Substitutions in a minibinder against an Anaerolineae helix-turn-helix protein

A phenylalanine on an exposed strand near the N-terminus sat at the heart of the site on the target, a helix-turn-helix domain-containing protein from Anaerolineae. The structures and binding effects described here, however plausible, were predicted and not measured.

Target: MDTFFEGRESDSPYIHMIWRGHTGENYVATCPAEPRWNLLLIKQKDEVKVTIEGPLTQALNKFRLDESDFLVIKFRLGAFFPRLPVTNLANTDALLPEGASKTFWLDGSVWQFPDFENVETFVDRLVREDVLRLDPVVDGVLQNQPQDISDRTVRRRFIYSTGLTPKALQQIERAQQAAELLGKGTSILDAVYEAGYADQPHLTRSLKRFFGQTPAQIANQAP

Starting binder: MRGLSRRERFEELMEILKELAERYSTPDFRVEVEADPERGHFRISANSKKANEIFQAFFIYLYRL

Computed backbone of the complex, before any changes:
């Protein structure tokens, strides 16, 4: 089967993006830092595994020996499992136990595998059962809006719901901005200035950490 | 700063991905990008296992969706 990746937006306030795809044998990828956590369903040789993948604060090299079908539900920043916090999952993941035929255990209950077309129904049910919540503090932080709670409480709720400090998120976003500029043909020197890096070595260390690539490597991929 | 709408940003990113797909395609190896900006839907496909490596180059744009 040929390789493909397919993605779609969702009207759900909990979902950032829904992905599915197929990868061939000996799949190798460097996954860039990704501040959003997700739920991954991956099928290999008729076996389905369901994993909570935490946020990545650095690039991660992945290898999959077997041909795979996958579904990813990438959640919005601030969406979280109040009883399964992602605070302990940064740069790692948690395998969810298998249930009976096409089911898995999550938060003490059994759930049927969602598919690419019905993810919203599945997520709406998680919300109805209070398995998934959205903390509005996160949007407030991202938009620099004042809030009627202490800075300490804002920071605690931000970390609990995202698995990241605000500083860690800022560092990832700066690297994403620089990588985007380079990918659009902006010069390395201009990307340093526009993304707010001190100098080119600082940018290089950041892009190696968060993308596994140098500024020159990313710039060479520009159209 | 440009005040791009979400749809305009999606369209810009898809055009970049289409240019990358053309850059990586040869007569024997096809990379295709299909996009529906109104639905925020896209598909990237190739007729080879070597597409695994090519999708790596697409991720620097895709994470911004």
């Amino acid at each position: 089967m040929d390789t493909f990746f397919e993605g779609r937006e969702s009207d759900s306030p909990y979902i950032h993006m829904i992905w599915r795809g197929h990868t061939g044998e000996n799949y190798v990828a460097t996954c860039p830092a990704e501040p959003r956590w997700n739920l991954l369903l991956i099928k290999q040789k008729d076996e389905v595994k369901v994993t909570i993948e935490g946020p990545l604060t650095q690039a991660l090299n992945k290898f999959r020996l077997d041909e795979s079908d996958f579904l990813v539900i990438k959640f919005r920043l601030g969406a979280f499992f109040p009883r399964l916090p992602v605070t302990n999952l940064a740069n790692t993941d948690a395998l969810l136990p298998e249930g009976a035929s096409k089911t898995f255990w999550l938060d003490g209950s059994v759930w049927q595998f969602p598919d690419f077309e019905n993810v919203e129904t599945f997520v709406d049910r998680l919300v109805r059962e209070d398995v998934l919540r959205l903390d509005p503090v996160v949007d407030g932080v991202l938009q620099n809006q004042p809030q009627d709670i202490s800075d300490r409480t804002v920071r605690r709720r931000f970390i609990y719901s995202t698995g990241l400090t605000p500083k860690a998120l800022q560092q990832i976003e700066r690297a994403q901005q620089a990588a985007e500029l380079l990918g659009k043909g902006t010069s390395i020197l201009d990307a340093v200035y526009e993304a707010g890096y001190a100098d080119q070595p600082h940018l290089t260390r950041s892009l190696k950490r968060f993308f596994g690539q140098t500024p020159a490597q990313i710039a060479n991929q520009a159209p | 700063m440009r005040g791009l709408s979400r749809r305009e940003r999606f369209e810009e990113l898809m055009e970049i991905l289409k240019e990358l797909a053309e850059r990586y395609s040869t007569p024997d190896f096809r990379v295709e990008v299909e996009a529906d900006p109104e639905r925020g839907h896209f598909r990237i496909s190739a007729n080879s296992k070597k597409a695994n490596e090519i999708f790596q180059a697409f991720f620097i744009y895709l994470y911004r969706l």

The 65-residue binder paired its second strand with the target strand carrying that residue, Phe5. Its second helix covered target Phe5, Trp19 and Pro32, while its first helix reached target Lys184 and Pro223. Each mutant was made from the current lead, initially this starting design.

1. R23K+Y63S changed Arg23 in the first helix, which hydrogen-bonded to the target backbone from Asn220 to Ala222, and Tyr63 in the second, which lay against target Gln176 and Phe211. The prediction was essentially unchanged, and the pair was not kept. Lysine preserved the bonds to target Asn220 and Ala222, while serine made little contact, suggesting that the tyrosine ring was dispensable.

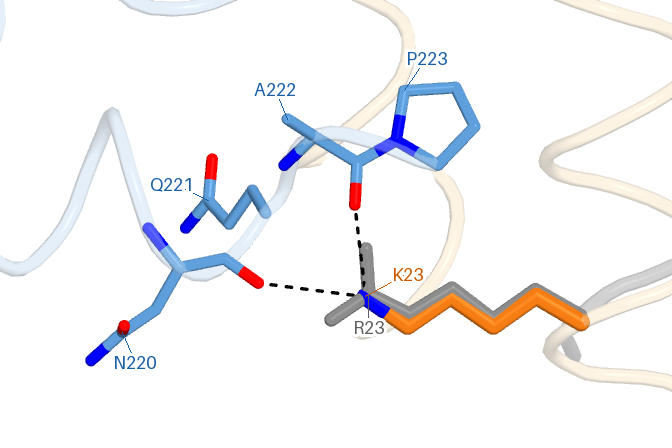
R23K beside target Asn220 to Pro223, with the old side chain gray, the new one orange and target residues blue. Each close-up shows one of several predicted models, with close polar atoms joined by dashes; a bond that most other predictions lack is treated as absent in the text.

2. S45L+A51S replaced strand residue Ser45, which rested on target Phe4, and loop residue Ala51, which rested on target Thr3. The mutant came out behind in the prediction. Both new side chains only grazed the target, so looser packing at either position may have been responsible.

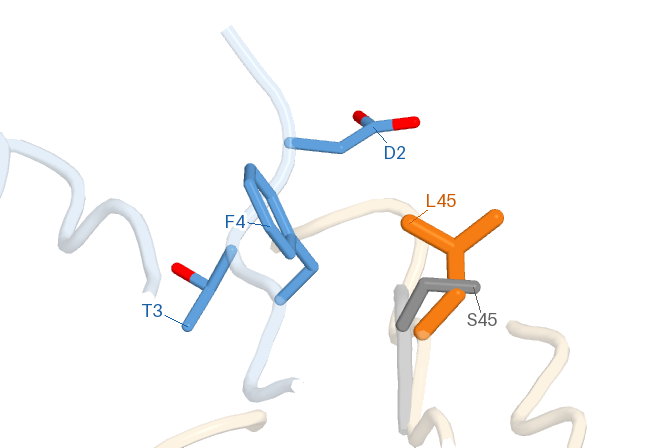
S45L beside target Asp2, Thr3 and Phe4.

3. Y63R exchanged the tyrosine that touched target Phe211 and bonded to the backbone of target Gln176. A predicted loss followed. Arginine reached target Pro32 and the Ala33 backbone but left Phe211; its charge perhaps suited this partly nonpolar patch poorly.

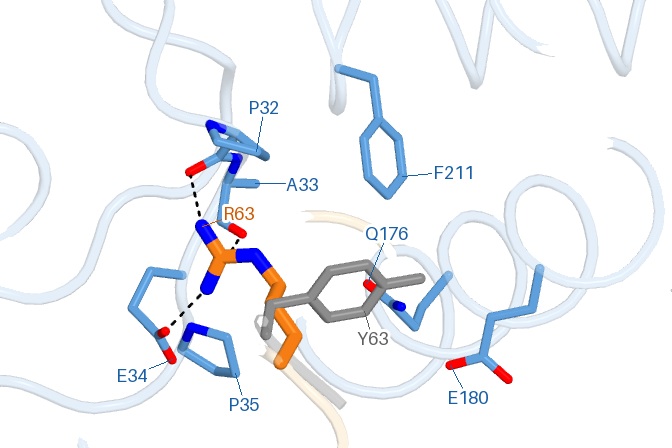
Y63R among target Pro32, Ala33, Gln176 and Phe211.

4. R23W+L65F put aromatic rings in place of Arg23, bonded to the target's C-terminal backbone, and the terminal Leu65, which lay on target Met17. The pair fell behind in the prediction. Phenylalanine still met target Met17, whereas tryptophan found no stable partner, making the lost backbone bonds a plausible but unisolated cause.

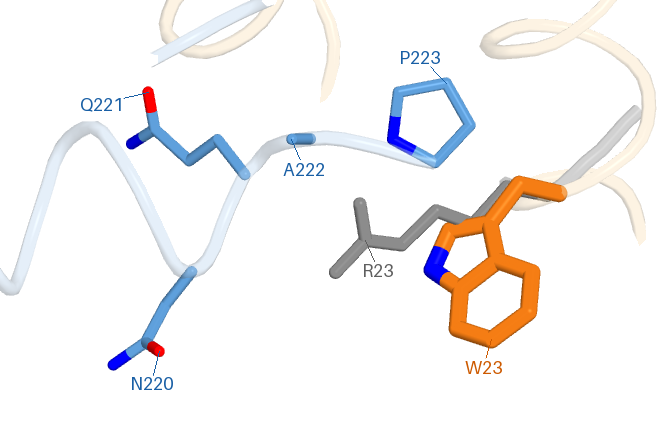
R23W near target Asn220 to Pro223.

5. R23K+I44V altered the same arginine along with Ile44, whose backbone paired with target Phe5. The mutant came out level in the prediction and was not adopted. Lysine bonded to the backbone of target Asn220 and Ala222, and valine kept the strand pairing while touching Phe5, so these conservative substitutions appeared tolerable together.

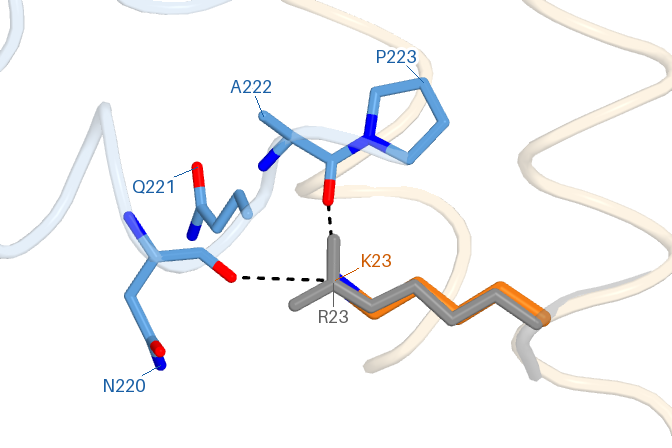
R23K alongside target Asn220 to Pro223.

6. L65K placed a charge at the binder's last position, where leucine had contacted target Met17. The predicted loss was large. Lysine formed a salt bridge with target Glu9 and its backbone bonded to target His16, but these apparently could not replace the nonpolar contact.

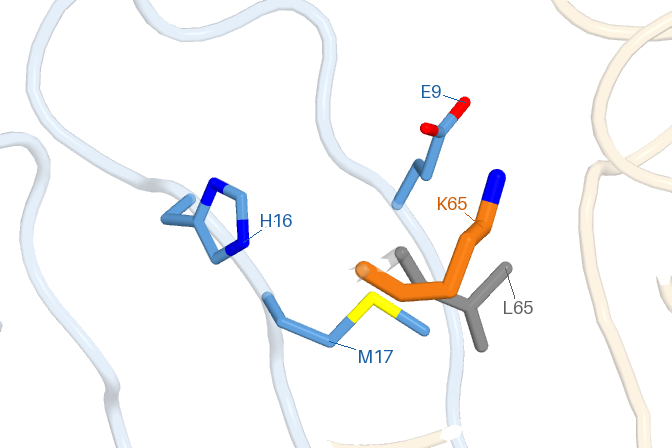
L65K with target Glu9, His16 and Met17.

7. R6F+N47Y changed Arg6 in the first helix, salt-bridged to target Glu9, and loop residue Asn47, which brushed target Asp2. This mutant came out behind in the prediction. Phenylalanine lay against Glu9 without pairing its charge, and tyrosine remained peripheral. The missing salt bridge was a likely cost, though neither substitution was tested alone.

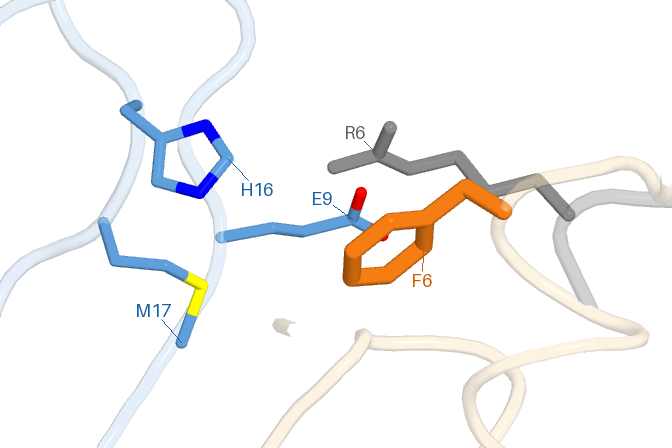
R6F with target Glu9, His16 and Met17.

8. I60M+Y63V replaced two second-helix residues that leaned on target Phe211, with Tyr63 also engaging target Gln176. The result was a predicted gain, and the mutant became the current lead. Both new side chains settled against target Pro32, and binder Phe59 reached target Trp19. A better nonpolar fit around the proline may explain the gain, which belonged to the pair.

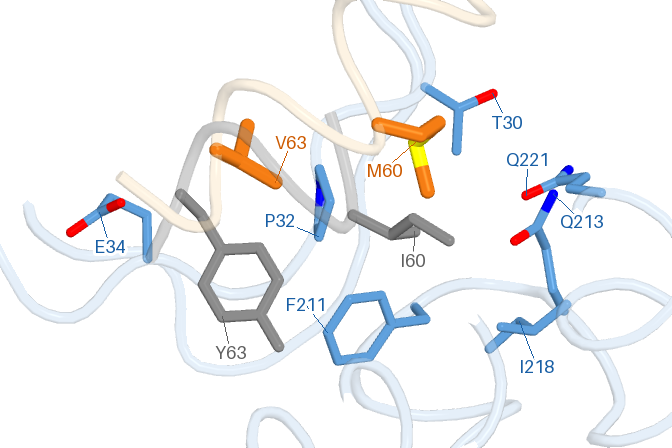
I60M+Y63V among target Thr30, Pro32, Phe211 and Ile218.

9. R43L removed a strand arginine that lay across target Phe4 and Glu6, salt-bridging the latter while sitting near target Arg20. It came out ahead in the prediction and joined I60M+Y63V in the current lead. Leucine kept the packing, and binder Gln56 gained a hydrogen bond to target Tyr27. Relief from repulsion by Arg20 probably outweighed the lost salt bridge.

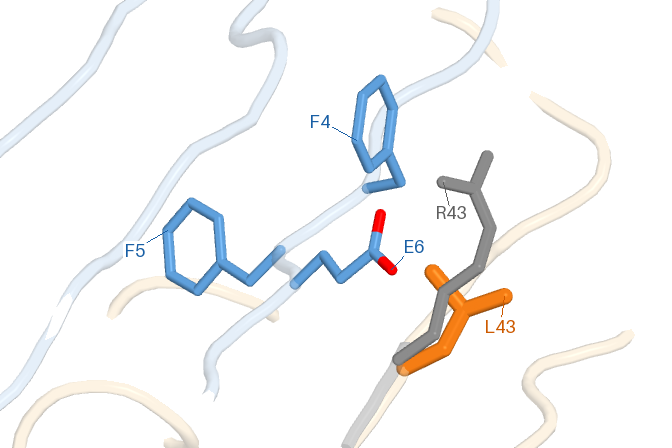
R43L beside target Phe4, Phe5 and Glu6.

10. Y24R changed a first-helix tyrosine that had no lasting contact with the target. It brought a predicted loss. Arginine found no partner either, so direct contacts did not explain the result, although binder Ser48 lost its backbone pairing with target Thr3.

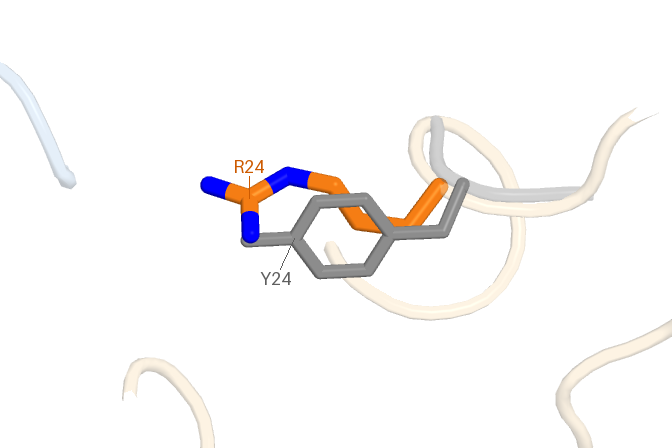
Y24R, with no target residue near enough to draw.

11. N52Q lengthened a second-helix residue that bonded to the backbone of target Gly24 and Glu25 and touched Tyr27. The prediction put it behind the current lead. Glutamine retained those contacts and reached target Thr3, but binder Ser48 lost its bonds to Thr3, as did binder Gln56 to Tyr27. The extra length may have displaced these neighbours.

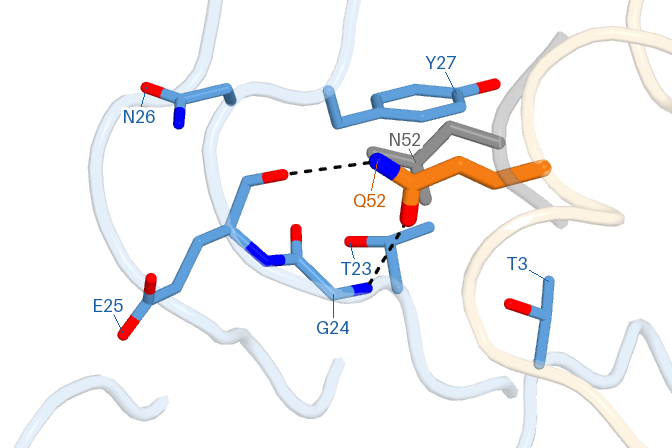
N52Q among target Thr3, Gly24, Glu25 and Tyr27.

12. E19S shortened a first-helix glutamate resting on target Pro223. Predicted binding stayed about the same, and the current lead was retained. Serine still touched the proline, suggesting that neither length nor charge mattered much here.

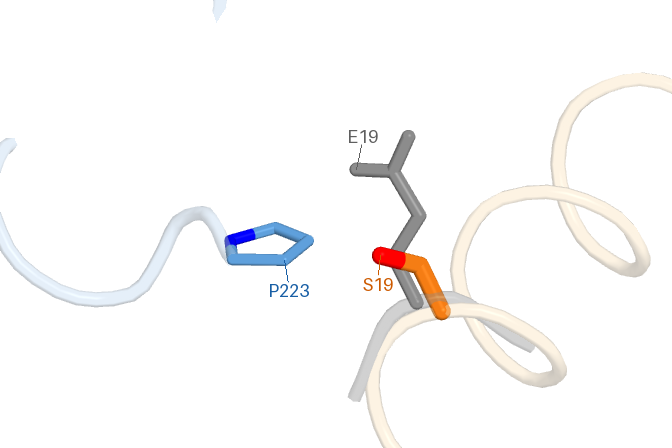
E19S beside target Pro223.

13. H41Y+I44V altered two strand residues, His41, hydrogen-bonded to target Glu6, and Ile44, paired with target Phe5. The outcome was a predicted loss. Both interactions survived, leaving no clear local explanation. Since I44V had been tolerated in another combination, tyrosine was the likelier but unproven cause.

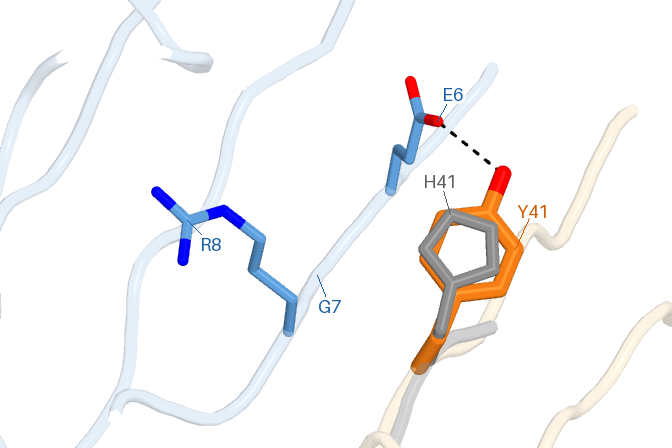
H41Y beside target Glu6, Gly7 and Arg8.

14. I44F enlarged the strand residue paired with target Phe5. It came out far behind in the prediction. The new ring met Phe5 with the pairing intact, but binder Phe42 lost its packing against target Phe5 and Glu6, which suggested crowding.

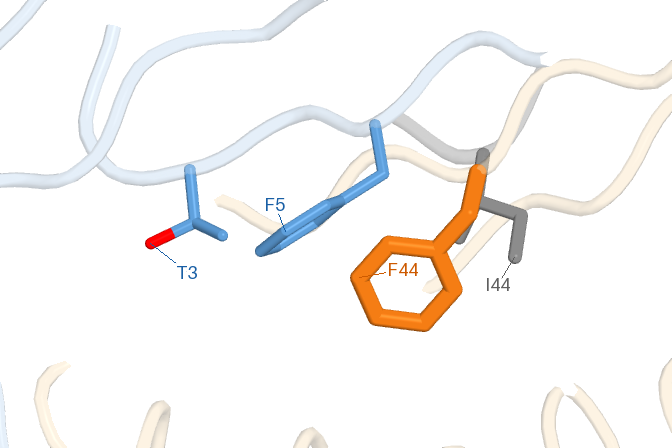
I44F with target Thr3 and Phe5.

15. Y24R+V63S changed the non-contacting Tyr24 together with Val63, which sat on target Pro32. A large predicted loss resulted. Arginine only skimmed target Gln221, and serine scarcely reached Pro32. Y24R alone had cost less, so nonpolar packing at position 63 seemed to matter in this background, although serine had been tolerated in the first mutant.

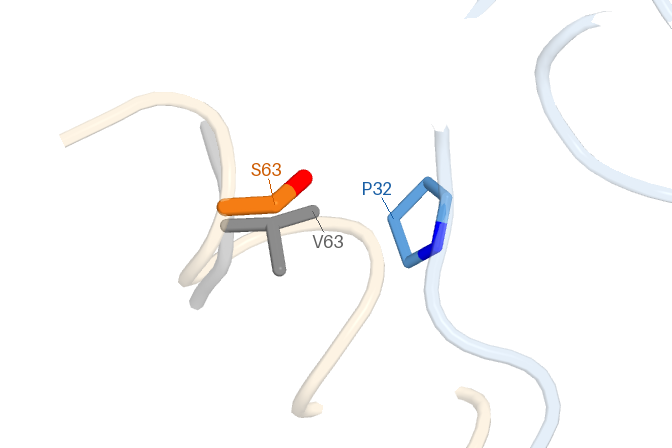
V63S beside target Pro32.

16. L65Y replaced the terminal leucine, whose backbone bonded to target His16 in the current lead. The mutant finished behind in the prediction. Tyrosine touched target Met17 and hydrogen-bonded to Glu9, but the His16 bond disappeared. As with lysine, a polar link to Glu9 seemed a poor trade for leucine's fit.

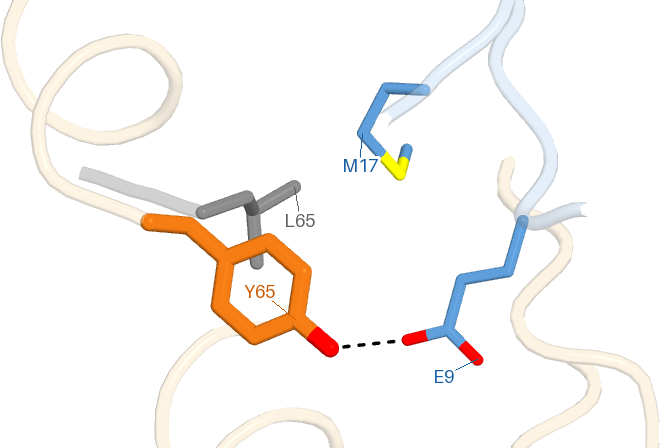
L65Y with target Glu9 and Met17.

17. S48A removed the hydroxyl from a loop serine whose backbone hydrogen-bonded to target Thr3. The prediction placed it far behind. Alanine hardly contacted target Asp2 or Thr3, and binder Asn52 lost its hold on target Gly24. The hydroxyl may have shaped the loop so that its backbone faced the target.

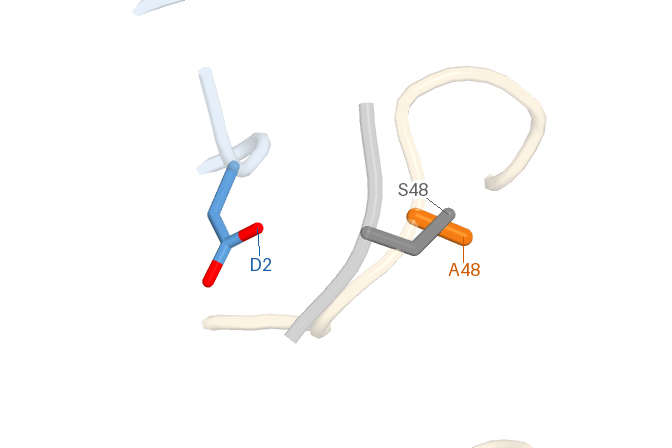
S48A near target Asp2.

The best design overall was the ninth mutant, carrying R43L+I60M+Y63V, which came out far ahead of the starting binder in the prediction and had a confidently modelled interface.

Final binder: MRGLSRRERFEELMEILKELAERYSTPDFRVEVEADPERGHFLISANSKKANEIFQAFFMYLVRL

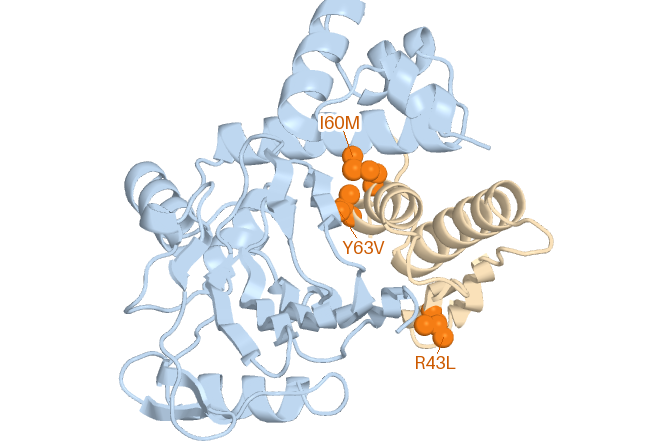
The final complex, with the target pale blue, the binder pale orange and the side chains of R43L+I60M+Y63V as orange spheres.

The predictions favored a binder whose backbone, from Gly40 to Ser48, paired with the target strand from Thr3 to Glu9, while binder Phe42, Phe55 and Phe59 surrounded target Phe5. On the binder, they preferred leucine to arginine at 43, near target Arg20, and the nonpolar pair Met60 and Val63 against target Pro32. They also favored keeping a branched aliphatic residue at 44, serine at 48, asparagine at 52, leucine at 65 and, for unclear reasons, tyrosine at 24. Paired substitutions gave weaker support to arginine at 6, opposite target Glu9, and to a long hydrogen-bond donor at 23, while position 19 accepted a small side chain. The changes most clearly disfavored were an aromatic ring at 44, lysine at 65, loss of the hydroxyl at 48, and serine at 63 combined with arginine at 24.